The target is GrlR, a negative regulator of type III secretion (T3SS), from Alphaproteobacteria.

Target sequence: MTIRNGLYHITVEMLDGVKGGNQGVMVVRDGTLRGGDSFFYAYGTYTCANGKWKGEVTNQEHSPTFGARPIWERKVVTIGFTGTYTDEGAETDGISLAGKQSIRFKSKLRLLVPD

Starting nanobody (VHH) sequence: EVQLVESGGGLVQPGGSLRLSCAASGRTSDIHIMAWFRQAPGQEREFVAGIFWLQKKPLYADSVRGRFTNSRDNSKNTLYLQMNSLRAEDTAVYYCAAIAFEDDDYSGKSVIRFYWGQGTLVTVSS

This is the structural model for those sequences.
Amino acid sequence: MTIRNGLYHITVEMLDGVKGGNQGVMVVRDGTLRGGDSFFYAYGTYTCANGKWKGEVTNQEHSPTFGARPIWERKVVTIGFTGTYTDEGAETDGISLAGKQSIRFKSKLRLLVPD
Amino acid sequence: EVQLVESGGGLVQPGGSLRLSCAASGRTSDIHIMAWFRQAPGQEREFVAGIFWLQKKPLYADSVRGRFTNSRDNSKNTLYLQMNSLRAEDTAVYYCAAIAFEDDDYSGKSVIRFYWGQGTLVTVSS
């Protein structure tokens, strides 16, 4: 069983001590990820098997954030992630790979439009 | 558990080169990322370079991009850092880190674990 190809809603919580997170969309397709939100676009890759997936996603600023949140002062952030998936969605735990202090991320994906 | 052993540090002149090695042993099948961090006296530990182990995708801190190259030995679970054009500000203890995505049998989910080496000193001075 593999993660279903399609368009997903994604909610991302950054565990940096600031409440709130980002919401956006993510296309999951055949080992690739493409998506974004109001400020960032995202691209990456994953592997999956048996309800578990892992990979990496790079987020780049496409619209100015003016550093409104500490991690956003970095215009490019790469996140390694691991998680689980079902026929309806997925969850991840992630960690940033850049800077002096790693930041943990959690996300939830909900399938909106299957391929 | 993952054990990491760094080697290759030493004293070098500005403009010189060193090659660091980090050998991983133990439960290495769960390693997703291998990385180098460094810590200068009085500074916080900072990311230098990393590599996604399966995808072989390297990442670099801006301060070392173009001068340092991460690579892996396919046969030995060993991460290398080739450091060229060294500068005085590169002086630090360099730590190898392994980031493993391990299954938690209790929850059935994967967890992220860091393993650290003991560090190897690099001194760049005239």

All structures and binding effects here come from computation rather than experiment.

Trial 1. Phe52Lys is predicted to bind far below the level of the starting design, which serves as the template. In the binder's CDR2, Phe52 rests against target Glu56, Thr78 and Leu97. With lysine, no reliable complex emerges. Although lysine could pair with Glu56, its charge apparently cannot replace the broad face of a ring.

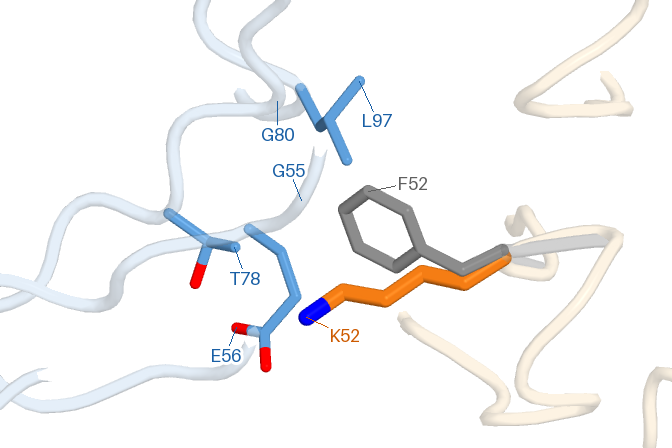
Phe52Lys laid onto the template's pose near target Glu56, Thr78 and Leu97, with the old side chain gray, the new one orange and target residues blue. The close-ups each come from a single predicted structure, whose polar contacts are dashed; the discussion ignores those that don't recur across predictions.

Trial 2. Consider Phe52Val, which greatly hurts predicted binding. Valine keeps the position hydrophobic, yet the binder's placement is again uncertain. A short, branched side chain probably cannot span the target surface from Glu56 to Leu97.

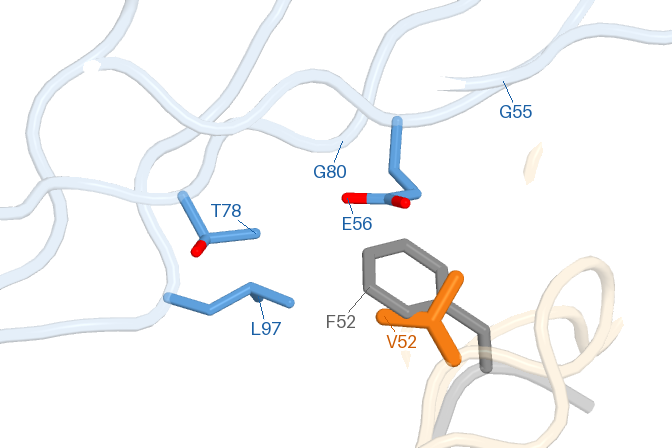
Phe52Val near target Glu56, Thr78 and Leu97.

Trial 3. With Phe52Trp/Leu59Asn present, the binder's hold is expected to stay about the same. Tryptophan keeps the packing against target Glu56 and Thr78, but not Leu97. Also in CDR2, Leu59 lies against target Thr78 and Leu97, whereas asparagine only grazes Leu97. A larger aromatic ring seems tolerated, but neither mutation is kept.

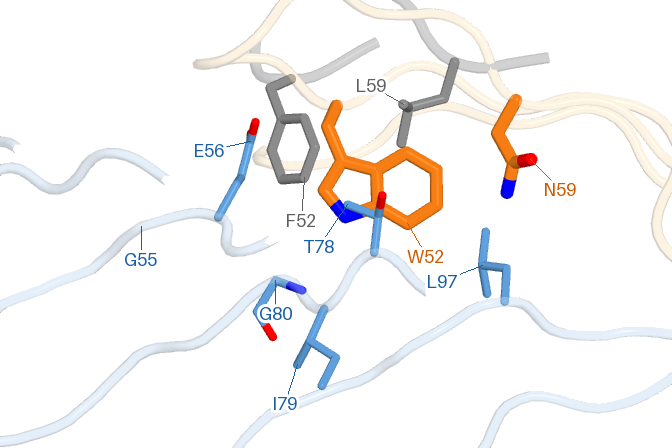
Phe52Trp/Leu59Asn near target Glu56, Thr78 and Leu97.

Trial 4. Phe52Met/Gly108Ala has an unfavorable predicted effect on binding. It removes the ring over target Glu56, Thr78 and Leu97 and adds a methyl group where CDR3 skims target Lys52. The resulting pose is unreliable. Flexible methionine may be a poor substitute for a flat ring, though the two mutations cannot be separated.

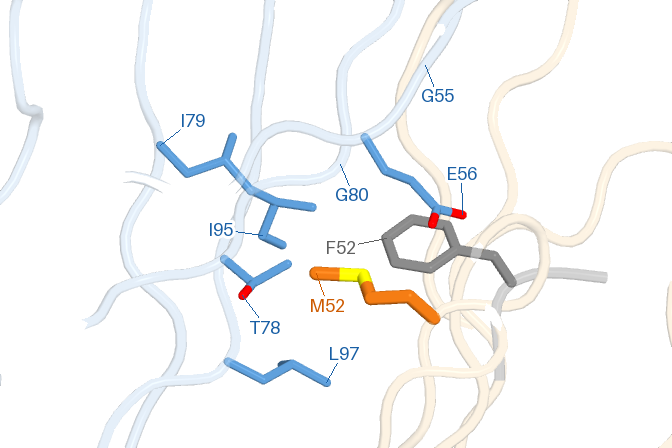
Phe52Met near target Glu56, Thr78 and Leu97.

Trial 5. If His32Asn is introduced, the computed verdict is little change. In CDR1, His32 packs against target Lys54 and Gly55 and hydrogen-bonds to the Gly55 backbone. The smaller asparagine only brushes this area. New contacts elsewhere, including a hydrogen bond from binder Ser110 to target Thr82, may compensate. The template keeps histidine.

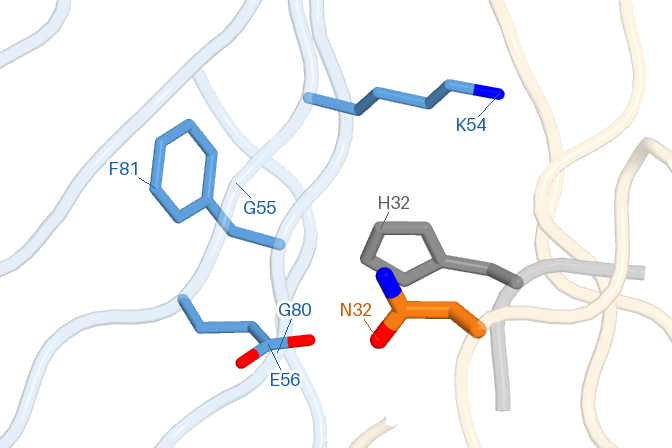
His32Asn near target Lys54, Gly55 and Glu56.

Trial 6. Prediction places Leu54Met/Gln55Thr above the template. The original CDR2 residues hardly reach the target, with Leu54 near Thr47 and Gln55 near Thr45. Now Met54 packs against target Thr47 and Thr55 against target Glu56, while binder Ile99 settles onto target Ile95 and Leu97. Methionine's reach and threonine's compactness may fit these strands better, but neither is tested alone. This variant becomes the template.

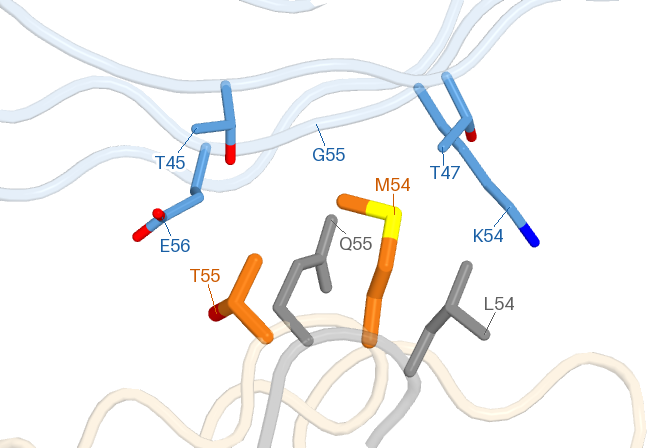
Leu54Met/Gln55Thr near target Thr45, Thr47 and Glu56.

Trial 7. Consider Ile99Leu, which severely weakens modelled binding. In CDR3, Ile99 contacts target Ile95 and Leu97, and the leucine variant has no dependable pose. The two side chains are alike in size and hydrophobicity, so the position of the branch probably matters.

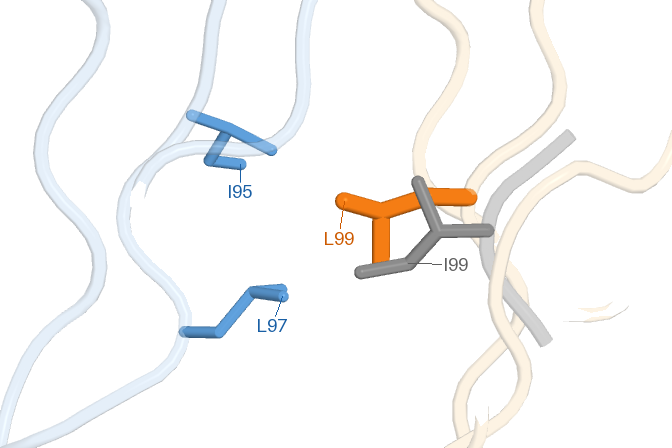
Ile99Leu near target Ile95 and Leu97.

Trial 8. With Ile99Leu/Phe101Arg present, the hold is predicted to loosen sharply. Phe101 in CDR3 lies across target Lys54, Gly80, Phe81 and Thr82, and the variant cannot be placed with confidence. Arginine would bring positive charge near Lys54, but Ile99Leu alone already causes a large loss, so arginine's share is unknown.

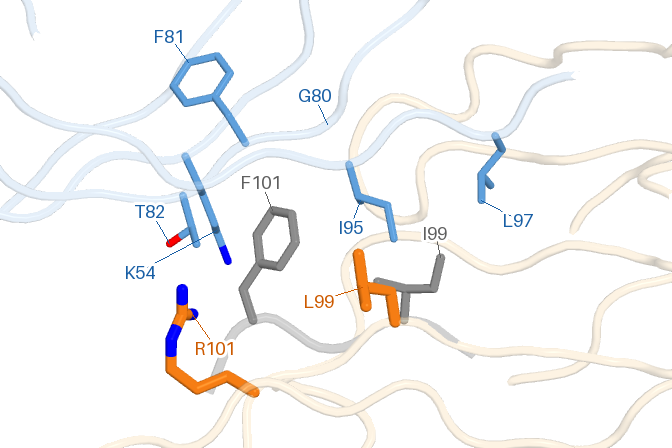
Ile99Leu/Phe101Arg laid onto the template's pose near target Lys54, Phe81, Ile95 and Leu97.

Trial 9. Leu59Ile/Gly108Ser has a roughly neutral computed effect. Binder position 59 shifts its packing from target Thr78 to Leu97, and Ser108 makes a backbone hydrogen bond to target Lys52, which glycine only skims. The salt bridge between binder Lys109 and target Glu91 disappears. Gains and losses may cancel, and the template stands.

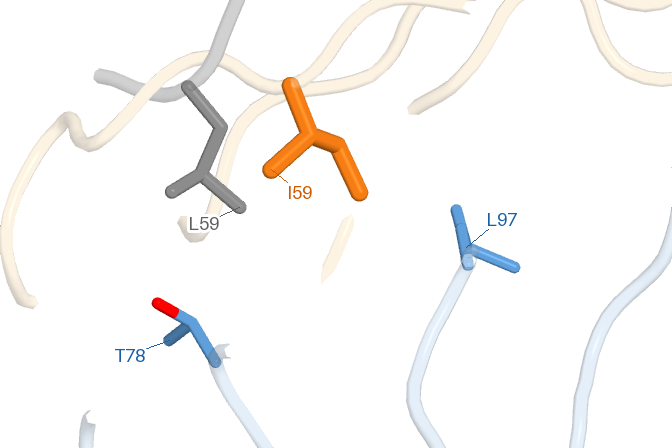
Leu59Ile near target Thr78 and Leu97.

Trial 10. If Phe101Asn/Asp103Asn is introduced, the predicted verdict is severe impairment. CDR3 gives up both the ring covering target Gly80 to Thr82 and the charge that pairs with target Lys52, and no trustworthy pose remains. Small neutral amides presumably replace neither interaction, although the loss cannot be divided between them.

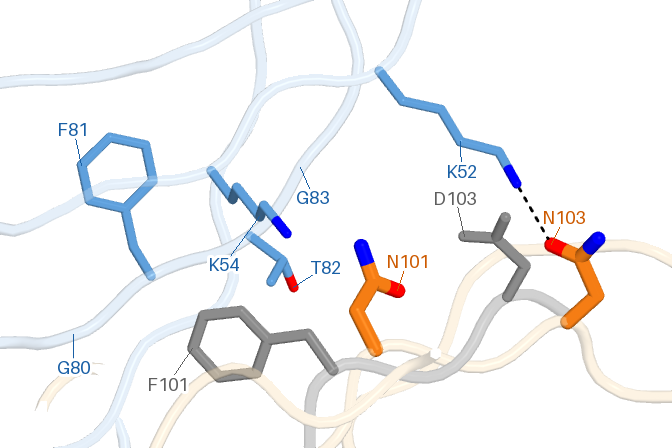
Phe101Asn/Asp103Asn near target Lys52, Lys54, Phe81 and Thr82.

Trial 11. Prediction places Asp103Ile/Gly108Val below the template. Asp103 forms a salt bridge with target Lys52, whereas isoleucine scarcely meets it. Val108 has no stable contact in place of glycine's light ones with target Lys52 and Thr84, and binder Lys109 loses its bridge to target Glu91. Lost charge pairing is a plausible cause, though valine could also strain the loop.

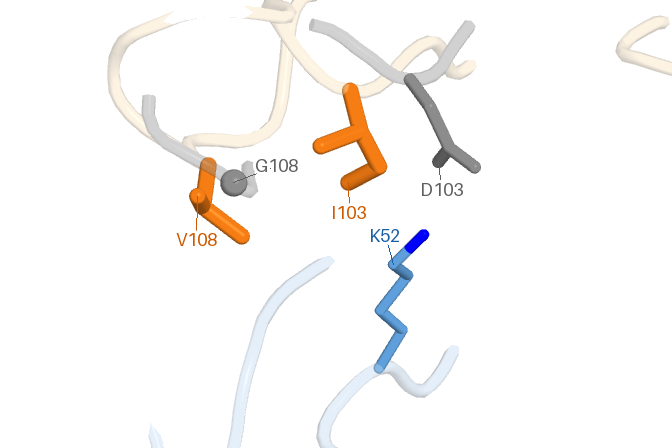
Asp103Ile/Gly108Val near target Lys52.

Trial 12. Consider Phe114Ile, which leaves predicted binding about where it was. Both side chains pack against target Ile95 from the end of CDR3, suggesting that this contact does not need a ring. The mutation is not carried forward.

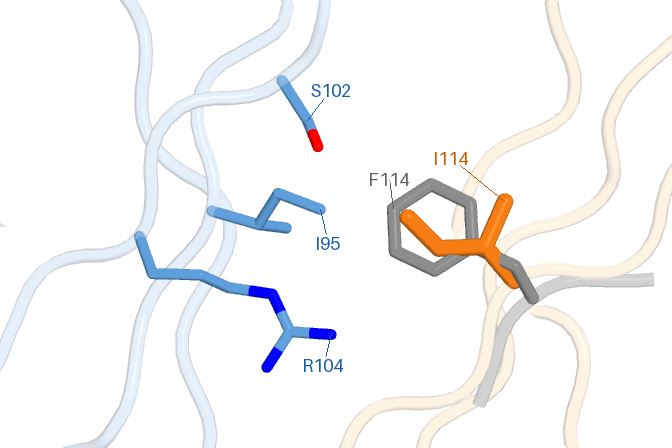
Phe114Ile near target Ile95, Ser102 and Arg104.

Trial 13. With Ser110Pro present, the hold is predicted to tighten greatly. Ser110 in CDR3 touches and hydrogen-bonds to target Thr82. Proline gives up that bond but packs across target Lys52, Thr82, Gly83 and Thr84, and binder Ile112 also reaches Thr82. The ring probably fits this patch of strand well and may stiffen the loop. This variant becomes the template.

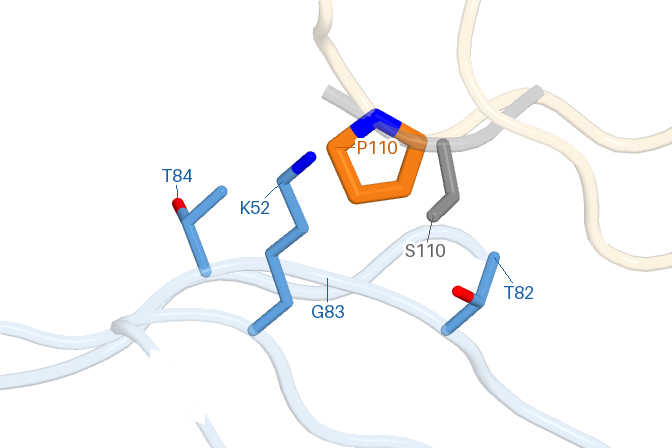
Ser110Pro near target Lys52, Thr82, Gly83 and Thr84.

Trial 14. Phe114Glu has an approximately neutral predicted effect. Glutamate retains the packing against target Ile95 and adds a salt bridge to target Arg104. However, binder His32, Glu44 and Phe47 lose hydrogen bonds to target Gly55, Gln101 and Lys100, respectively, which may offset the gain. The template is unchanged.

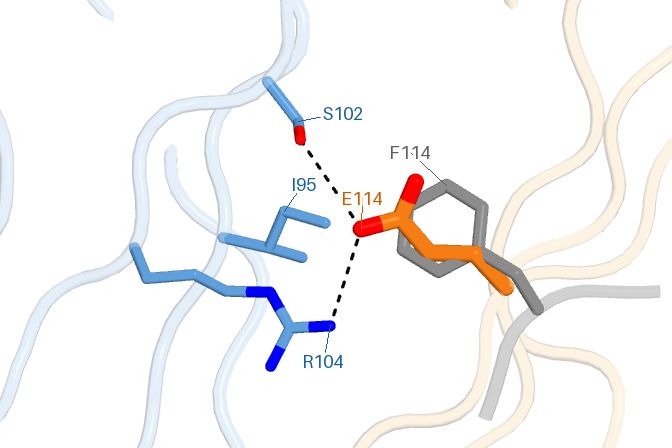
Phe114Glu near target Ile95, Ser102 and Arg104.

Trial 15. If Ile33Leu/Phe101Tyr is introduced, the computed verdict is a large impairment. In CDR1, Leu33 packs against target Leu97, which isoleucine only grazes. Tyr101 keeps most of phenylalanine's contacts and hydrogen-bonds to the target Phe81 backbone, but leaves Gly80. Binder His32 also loses its bond to target Gly55. These modest shifts do not explain so large a drop, and either mutation could be responsible.

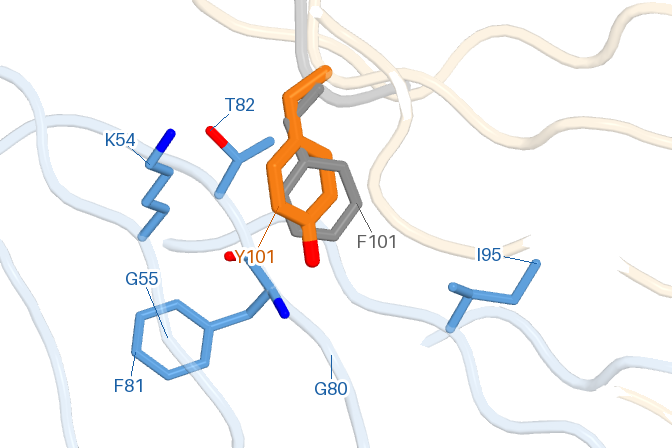
Phe101Tyr near target Lys54, Gly80, Phe81 and Thr82.

Trial 16. Prediction places Trp53Phe/Phe114Glu above the template. In CDR2, Trp53 has no lasting target contact, and phenylalanine just brushes target Glu56. Glu114 again keeps the contact with target Ile95 and pairs with Arg104, now adding a hydrogen bond to Ser102. Since Phe114Glu alone is neutral, Trp53Phe appears to make the difference, at least alongside glutamate. Its own faint contact explains little, so the smaller ring may act by letting neighboring residues settle. Both mutations enter the template.

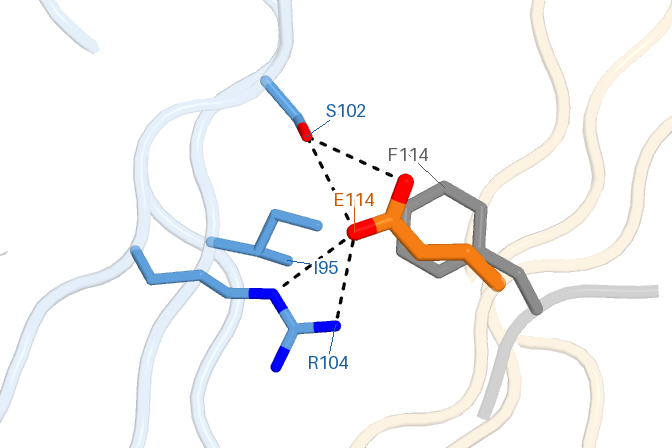
Phe114Glu near target Ile95, Ser102 and Arg104.

Trial 17. Consider Phe52Tyr/Leu59Gln, which hardly changes predicted binding. Tyrosine preserves the ring's packing against target Glu56 and Thr78 and adds hydrogen bonds to the backbone of Thr78 and Leu97. Gln59 hydrogen-bonds to target Thr78, which leucine only skims. The new bonds may merely repay the cost of taking polar groups out of water. Neither mutation is kept.

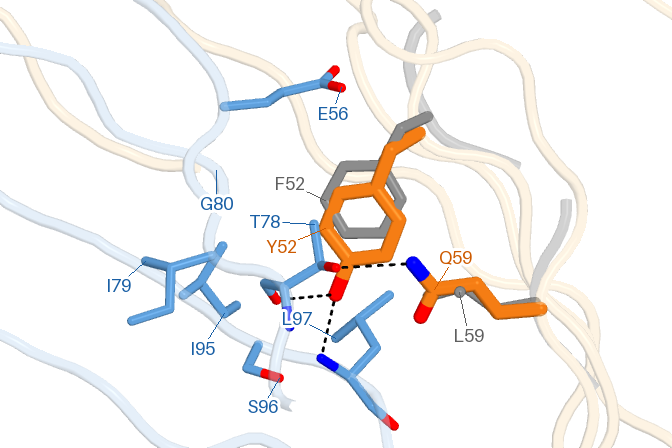
Phe52Tyr/Leu59Gln near target Glu56, Thr78 and Leu97.

The best design is the template from trial 16, carrying Trp53Phe/Leu54Met/Gln55Thr/Ser110Pro/Phe114Glu. It is predicted to bind far better than the start, with a confidently modelled interface.

Final sequence: EVQLVESGGGLVQPGGSLRLSCAASGRTSDIHIMAWFRQAPGQEREFVAGIFFMTKKPLYADSVRGRFTNSRDNSKNTLYLQMNSLRAEDTAVYYCAAIAFEDDDYSGKPVIREYWGQGTLVTVSS

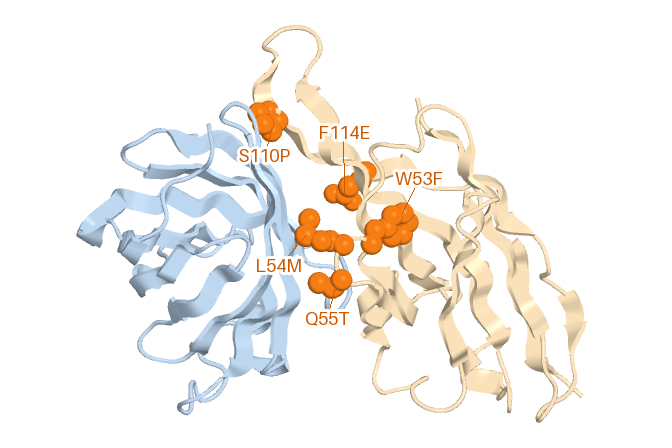
The final complex, with the target pale blue, the binder pale orange and side chains that differ from the start as orange spheres.

The predictions favor a binder that covers the target's strands with closely fitting nonpolar side chains. In CDR3, this means Ile99 and Ile112 around target Ile95, Phe101 over target Gly80 to Thr82, and Pro110, the clearest single gain, over target Thr82 to Thr84. Acidic residues complement the nearby positive charges: binder Asp103 pairs with target Lys52, and binder Glu114 with target Arg104, although position 114 also accepts phenylalanine or isoleucine.

In CDR2, the predictions favor an aromatic residue at 52 against target Glu56 and Thr78, Met54 together with Thr55, and Phe53 in the company of Glu114. Binder positions 32 and 59 tolerate the substitutions tried. Framework residues Phe37, Glu44 and Phe47 contact the target loop from Leu97 to Gln101, but their importance is untested.

The predictions argue against nonaromatic residues at binder position 52, leucine at 99, and the tested pairs that replace Phe101 or Asp103. An added hydrogen bond or salt bridge does not by itself ensure better predicted binding, and side-chain shape appears to count for more on this surface.